# A nanobody against an MmcQ/YjbR protein, mutation by mutation

Our starting design was a 115-residue nanobody, seated across the loops and strands of an MmcQ/YjbR family DNA-binding protein from a Clostridiales bacterium.

The target sequence: MNPQEILDYCLTKPGAYLECPFGPEPICARVEGRIFAQVYPSRGWVTLKCEPVQGIIWREQYPQAVRHGYHCPLVQQPYNNTIHLDGMVENGLLLEMIRHSYNRALASLNRTARARVEKGDTAE

The starting nanobody: QVQLQESGGGLVQPGGSLRLSCAASGSIASIFGTGWYRQPPGKQREWVATIYFDDEIFYADSVKGRFAISRDNAKNTVYLQMNDLKPEDTAVYYCNAYDDDGDSWGQGTQVTVSS

A model of the two together, with the target as the first chain:
């Protein structure tokens, strides 16, 4: 998948929107203010959130394509990977990584914010 | 959550200089980057400069060569040195910091460039 296909898929997620809060890139996909993807079109990279054990597994499976999160401070490194879009990570797995990141962003929301995303504008 | 306090704004003549400061407190260990935005009168807020955790720096084209962002880790402070100021640089300048959970913003500091 190329950077634009990544962004298009991110926008299929409930409540997802794009923002460039830090310059022309990364292009950030957000849900209720939480970033779940940071796309670097000029570099062919995407940074995604991960559960720490799963993140290690992916980096071990793809040691060249899946690396520690770009610009990621040490306390955040267990929770972030940067995926190089070089074809080594198959599209099906890449979509799974994006879903995984989105679900972790949802889990970080407070109850009210998460309910808005999952149920629309309904009370919890 | 990180808390940010801007300072150093004021009135300056065209061609002059100012240094803005952004002091950070609270939970700073998780910050990916710190940056400056500005909101000119009657316009939307626009990005100015970013300094990342690993000291990589980026500027908007309109300020390249005139503005310099820097960080003093001992003081948990980010600076924006603004040189060769022009009337179009007039704005409220905001400091922000982000991690992958969200953004923190300061209150803003006014910069006015007029003859």
């Amino acid at each position: 998948m190329n950077p634009q296909e990544i962004l298009d898929y991110c926008l299929t997620k409930p409540g997802a929107y794009l923002e460039c809060p830090f310059g022309p890139e990364p292009i950030c996909a957000r849900v209720e203010g939480r970033i779940f993807a940071q796309v670097y079109p000029s570099r062919g990279w995407v940074t995604l959130k991960c559960e720490p054990v799963q993140g290690i597994i992916w980096r071990e499976q793809y040691p060249q394509a899946v690396r520690h999160g770009y610009h990621c401070p040490l306390v955040q490194q267990p929770y972030n990977n940067t995926i190089h879009l070089d074809g080594m990570v198959e599209n099906g797995l890449l979509l799974e990584m994006i879903r995984h990141s989105y679900n972790r962003a949802l889990a970080s929301l407070n109850r009210t914010a998460r309910a808005r995303v999952e149920k629309g504008d309904t009370a919890e | 959550q990180v808390q940010l306090q801007e300072s150093g704004g004021g009135l300056v003549q065209p061609g002059g200089s100012l240094r803005l400061s952004c002091a950070a407190s609270g939970s700073i260990a998780s910050i990916f980057g710190t940056g400056w935005y500005r909101q000119p009168p009657g316009k939307q807020r626009e990005w100015v400069a970013t300094i990342y955790f690993d000291d990589e720096i980026f500027y908007a084209d309109s300020v390249k060569g005139r503005f310099a962002i820097s960080r003093d880790n001992a003081k948990n402070t980010v600076y924006l040195q603004m040189n060769d100021l022009k009337p179009e640089d007039t704005a409220v300048y905001y400091c922000n910091a982000y991690d992958d959970d969200g953004d923190s913003w300061g209150q803003g500091t006014q910069v006015t460039v007029s003859s």

Every complex was modelled and every binding outcome predicted from those models, with nothing measured. Residues were numbered sequentially along each chain, without an antibody scheme.

The binder's framework residues Y37 and W47 met the target loop from P21 to P24. CDR1 and CDR2 lay along the target's stretch from Y70 to Q76, while three CDR3 aspartates reached its R30, R34 and K49. Each variant was made from the best design so far, which we'll call the parent.

## Y98T

We began in CDR3, where threonine replaced a tyrosine resting against the target's F22 and I35. Scoring Y98T suggested better binding, and the variant became the parent. T98 touched target P21 and F22. Binder Y37 lost a hydrogen bond, but binder F32, T50 and Y52 all gained contact with target F22, so removing the bulky ring probably let that loop settle closer.

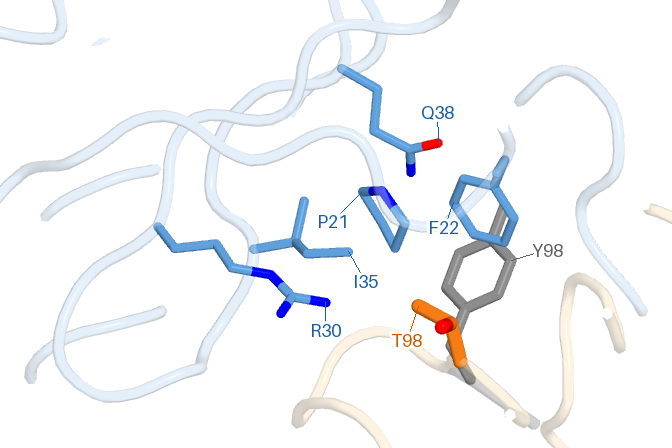
Y98T near target P21, F22 and I35, with the old side chain gray, the new one orange and target residues blue. These views use one predicted model apiece and draw its polar contacts as dashes; a bond that most other predictions lack is treated as absent in the text.

## F32I

In CDR1, isoleucine replaced a phenylalanine that spanned target F22, Q38, C72, P73 and Q76. The predicted verdict was an improved binder, and F32I was carried forward. I32 kept only F22 and P73, and binder S30 let go of target Q76. Notice that contacts became fewer: perhaps the ring had been crowding this part of the interface.

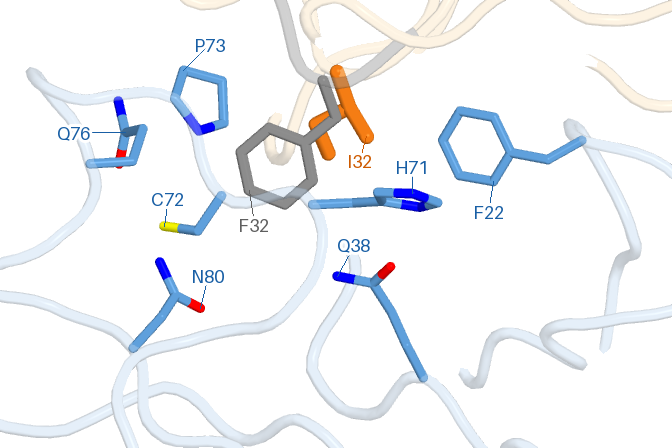
F32I among target F22, Q38, C72, P73 and Q76.

## F53L

The CDR2 residue F53, lying against target H71, C72 and P73, became leucine. Where F53L was made, predicted affinity was roughly preserved, and the parent stayed. Leucine covered the same residues, while binder D54 gained a hydrogen bond to target H71. The aromatic ring was apparently dispensable.

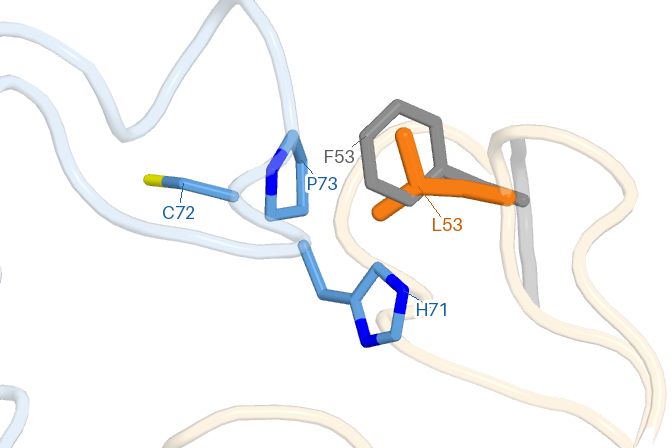
F53L beside target H71, C72 and P73.

## I32N

Next, polar asparagine replaced the CDR1 isoleucine touching target F22 and P73. I32N had essentially no effect on modelled binding and was not kept. Asparagine held on to F22 and traded P73 for hydrogen bonds to target Q76 and the H71 backbone. Those bonds may have just repaid the cost of taking an amide out of water.

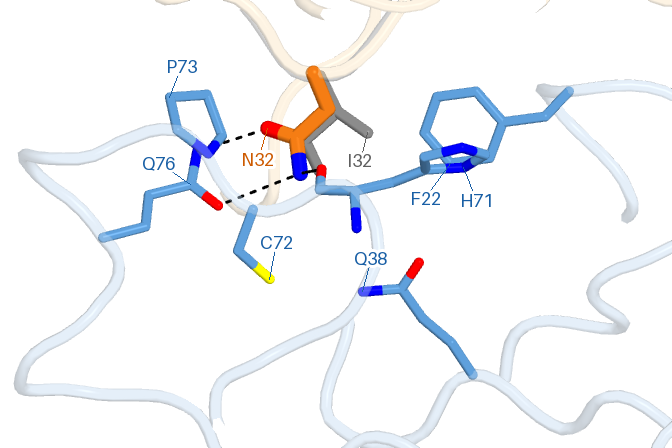
I32N with target F22, H71, P73 and Q76.

## T98L

Back in CDR3, leucine replaced the threonine sitting on target P21 and F22. Incorporating T98L was predicted to reduce affinity sharply, so threonine stayed. Leucine also reached target I35, as tyrosine had, but binder I32 lost its contacts and binder T50 lost a hydrogen bond to the target's F22 backbone. Both larger residues seemed to prop the interface open.

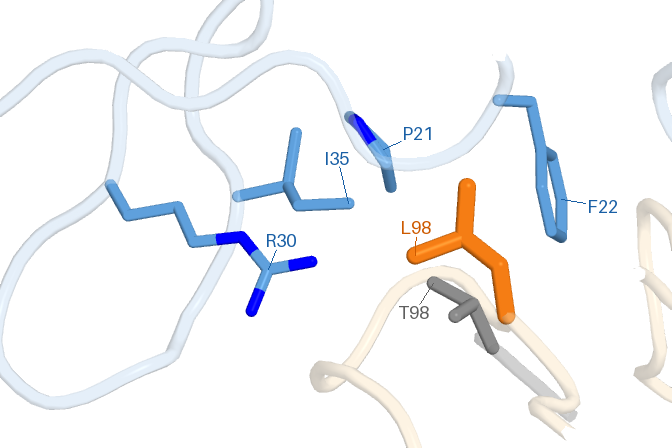
T98L against target P21, F22 and I35.

## D54L

In CDR2, an aspartate that only grazed target H71 became leucine. Scoring D54L suggested poorer binding, and it was dropped. Leucine found no lasting partner, and neighbouring binder F53 came away from target H71 and C72. The aspartate may have helped shape the CDR2 turn, a common role for that residue.

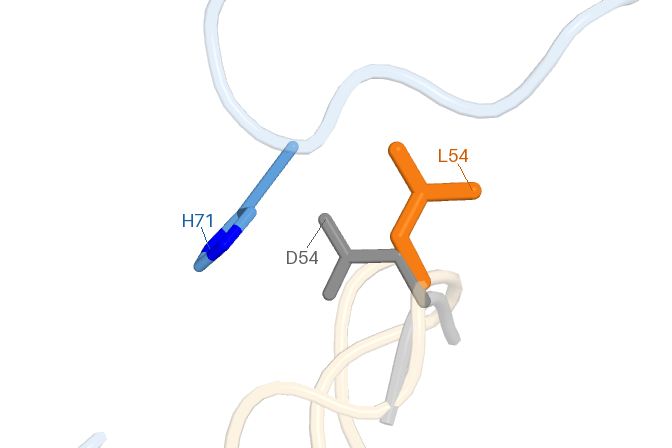
D54L near target H71.

## E56R

This mutation reversed a CDR2 charge. E56 formed a salt bridge with target R43, hydrogen-bonded to Y70 and H71, and leaned on H71. The computed verdict was a badly impaired binder, and the parent stood. Arginine kept the Y70 and H71 contacts but put a positive charge beside target R43, making repulsion the likely cause.

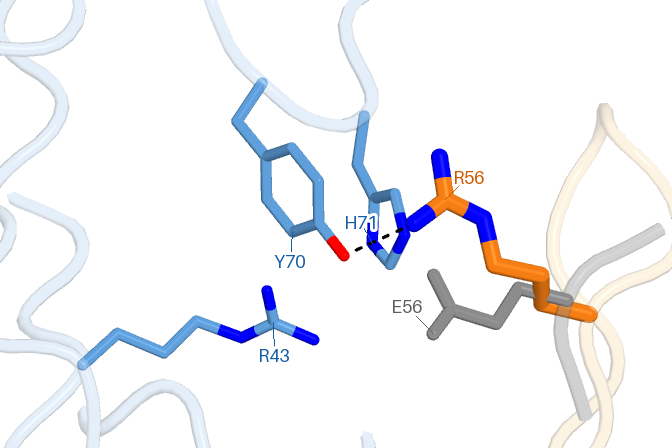
E56R with target R43, Y70 and H71.

## D100I+D103Y

Two CDR3 aspartates changed together. D100 shared a backbone hydrogen bond with target I35, while D103 formed a salt bridge with target R30, close to the like-charged E19. Where D100I+D103Y was made, predicted affinity fell steeply, and neither was kept.

I100 retained the backbone bond and added contact with target K49 and Q76. Y103 merely rested on R30, and binder Y37 lost a hydrogen bond to the target's C20 backbone. Losing the salt bridge was a plausible cause, though neither mutation was tested alone.

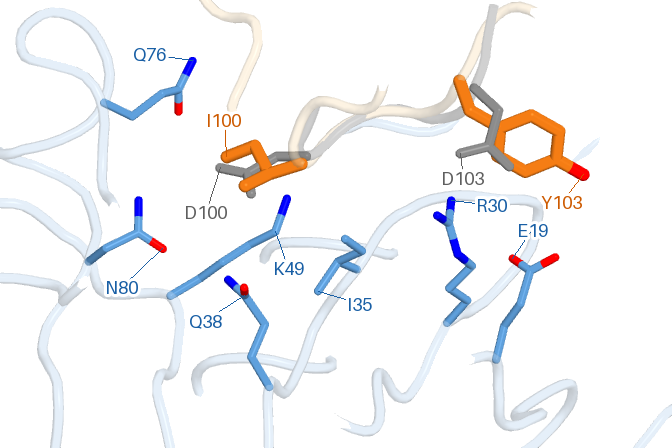
D100I+D103Y among target E19, R30, I35, K49 and Q76.

## F53S+D100F

Here CDR2 gave up the ring lying on target H71, C72 and P73, while CDR3 acquired one at D100, whose backbone bonded to target I35. F53S+D100F improved predicted binding, and both mutations entered the parent.

F100 kept the backbone bond and nestled among target I35, K49, C72, Q76 and N80, while S53 hydrogen-bonded to the target's H71 backbone. Binder A29 reached target V75, and binder W47 and D54 gained hydrogen bonds, although I32 lost target P73 and E56 lost its bond to target H71. The new ring plausibly filled a hollow, but the credit belonged to the pair.

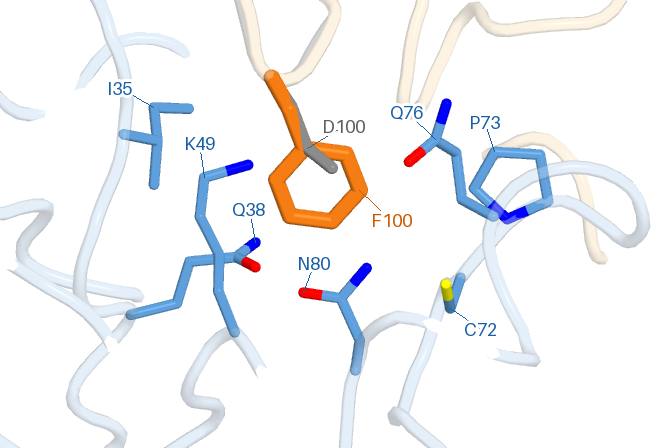
D100F among target I35, K49, C72, Q76 and N80.

## S30F+Y52G

In CDR1, a serine skimming target P73, V75 and Q76 became phenylalanine. In CDR2, a tyrosine pressed against target F22 and H71 became glycine. Incorporating S30F+Y52G was expected to reduce affinity greatly, and the pair was discarded. F30 settled on V75 and Q76, but G52 made no stable contact, and binder W47 lost its hydrogen bond. Removing a ring that bridged two target loops may have outweighed any gain, though the two effects could not be separated.

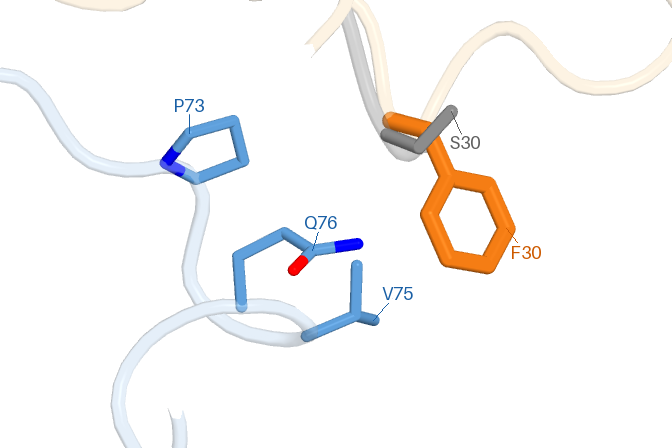
S30F beside target P73, V75 and Q76.

## T50W

Tryptophan replaced the CDR2 threonine that touched target F22 and hydrogen-bonded to its backbone. Scoring T50W suggested much poorer binding, so T50 remained. W50 still touched F22 but lacked the bond, binder W47 lost its hold on F22, and binder S53 lost its bond to target H71. The indole was probably too large for this snug site.

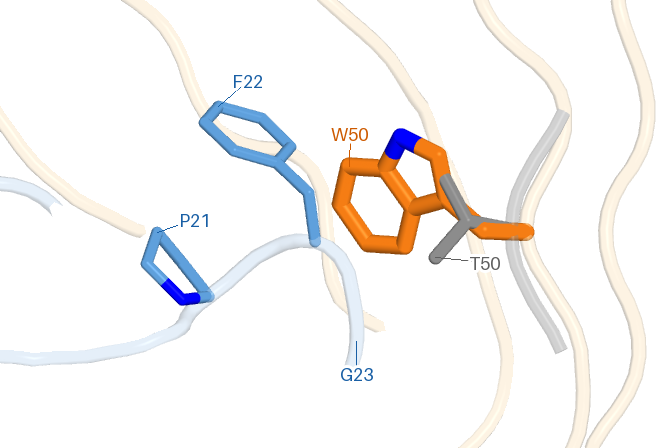
T50W against target P21, F22 and G23.

## E56S

In this parent, CDR2's E56 hydrogen-bonded to target Y70 and leaned on H71, with no steady salt bridge to R43. It was shortened to serine. The predicted verdict was a roughly equivalent binder, leaving the parent unchanged. S56 only brushed H71, while binder S53 picked up target P73. Set beside arginine, this suggested that avoiding positive charge mattered more than keeping the glutamate.

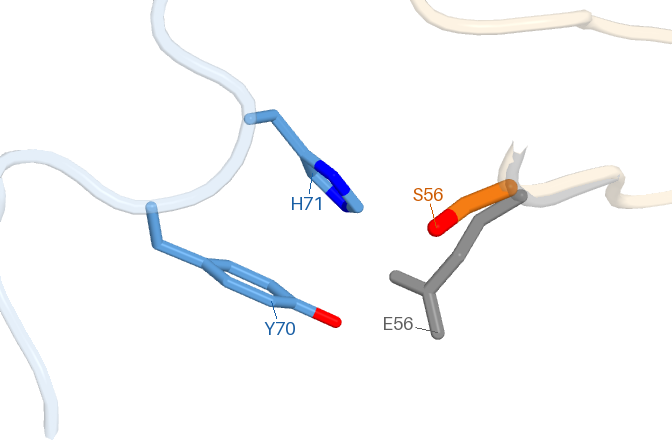
E56S near target Y70 and H71.

## I32K

Lysine replaced CDR1's I32, which by now touched only target F22. Where I32K was made, modelled affinity plunged, and the variant was set aside. Lysine contacted F22 and P73 and hydrogen-bonded to target Q38 and the Y70 and H71 backbones. However, binder S53 and D54 lost their own bonds to H71. Burying a charge without an acidic partner likely cost more than the new bonds returned.

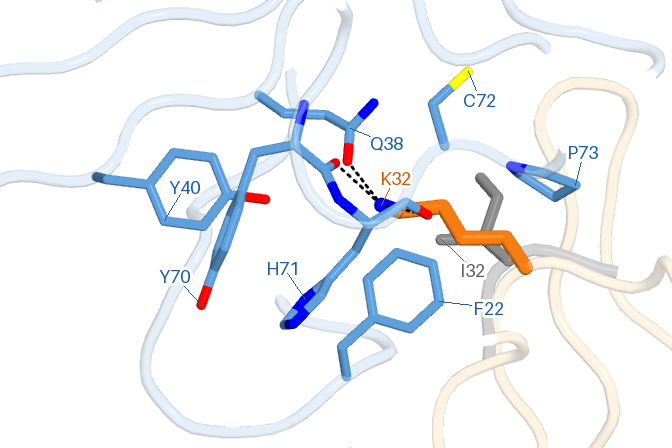
I32K among target F22, Q38, Y70, H71 and P73.

## I32L

The same isoleucine on target F22 was then exchanged for its isomer, leucine. I32L weakened predicted binding and was not adopted. Leucine kept F22 and added target P73, so the contacts did not explain the result. Its different branching may have fitted less comfortably.

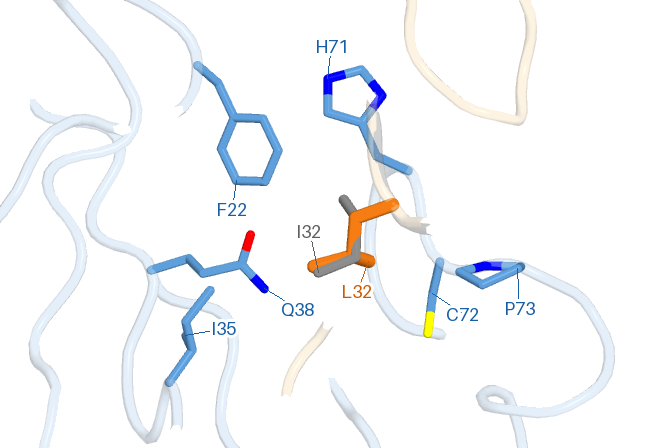
I32L with target F22, Q38 and P73.

## I32Y+F100D

This variant put tyrosine in place of I32, beside target F22, and restored aspartate in place of F100, which lay among target I35, K49, C72, Q76 and N80. Incorporating I32Y+F100D was predicted to reduce affinity, and the parent was retained.

Y32 touched target F22, C72, P73 and Q76 and hydrogen-bonded to N80. D100 formed a salt bridge with target K49 but lost the backbone bond to I35. A ring arriving from CDR1 apparently could not stand in for one from CDR3, though either mutation might have been responsible.

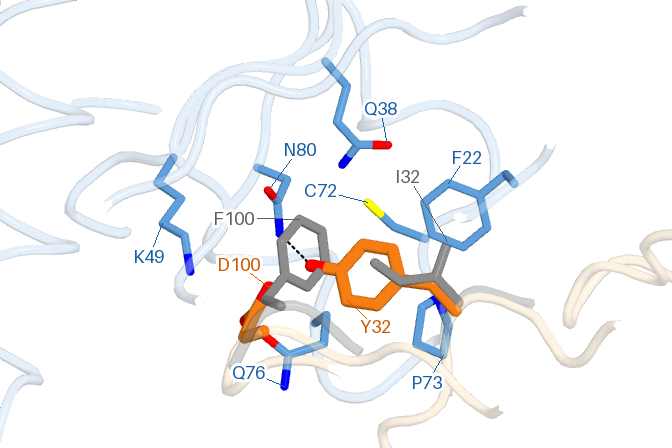
I32Y+F100D among target F22, K49, C72, Q76 and N80.

## Y52N+F58L

Both mutations were in CDR2, where Y52 lay against target F22 and H71, and F58 scarcely reached H71. Scoring Y52N+F58L suggested far poorer binding, and neither was carried forward. N52 hydrogen-bonded to H71 but lost F22, which L58 only grazed. Binder E56 regained its salt bridge, while binder W47 lost its hydrogen bond. Suspicion again fell on losing the tyrosine, again with a second mutation clouding the case.

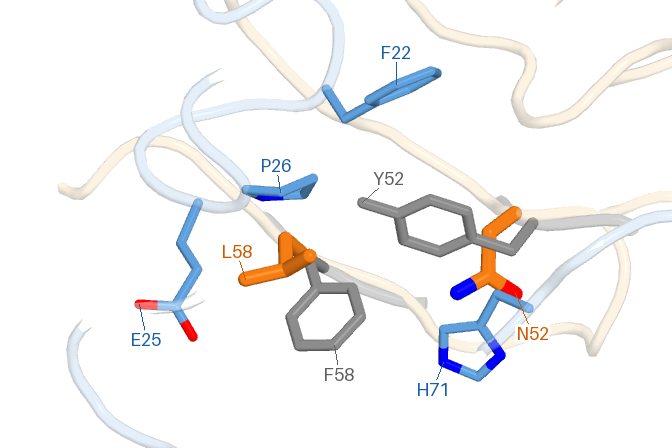
Y52N+F58L with target F22, E25, P26 and H71.

## I31T

In CDR1, threonine replaced an isoleucine in glancing contact with target P73. The computed verdict was an impaired binder, so I31 stayed. T31 touched P73 just as lightly, while binder A29 lost target V75 and binder S53 gained P73. The direct contacts explained little, although isoleucine may have supported the shape of CDR1.

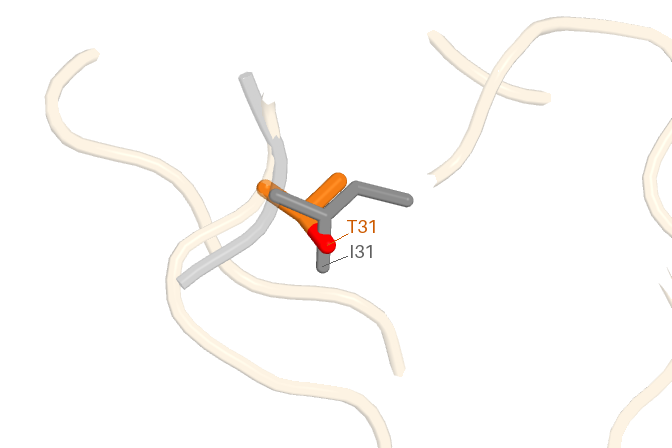
I31T, with no target residue close enough to be drawn.

## Y98T+F32I+F53S+D100F

The best design overall carried these four mutations. It was predicted to bind far better than the start, and its interface was modelled with confidence.

Its sequence: QVQLQESGGGLVQPGGSLRLSCAASGSIASIIGTGWYRQPPGKQREWVATIYSDDEIFYADSVKGRFAISRDNAKNTVYLQMNDLKPEDTAVYYCNATDFDGDSWGQGTQVTVSS

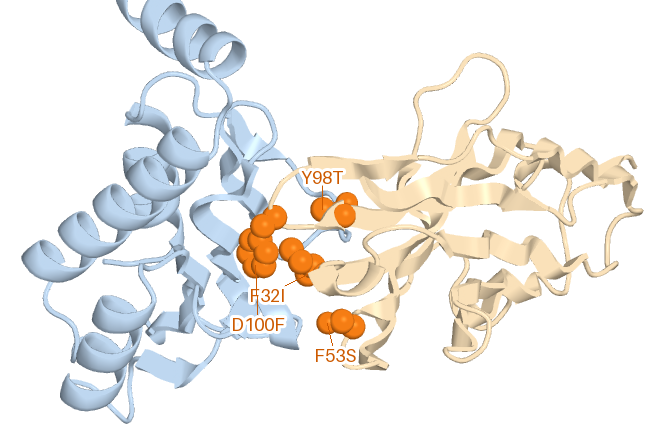
The whole final complex, with the target pale blue, the binder pale orange and the side chains changed by Y98T+F32I+F53S+D100F as orange spheres.

So what did this target want? The predictions favored a close fit around its F22 loop, with aromatic binder residues at 37, 47 and 52, small threonines at 50 and 98, and a compact residue at 32, where isoleucine and asparagine did about equally well. Binder Y37, W47 and T50 fastened that loop's backbone with hydrogen bonds.

They also favored phenylalanine at binder position 100, between target I35, K49 and Q76, together with serine at 53 bonding to target H71. The best design kept D54 beside that histidine, and D101 and D103 opposite target R34 and R30, although D101 was never varied.

The predictions argued against bulk at binder positions 50 and 98, positive charge at 32 or 56, leucine at 32 or 54, threonine at 31, and probably the loss of Y52. Above all, they favored side chains that fitted the space available, since extra contacts alone were a poor guide to predicted affinity.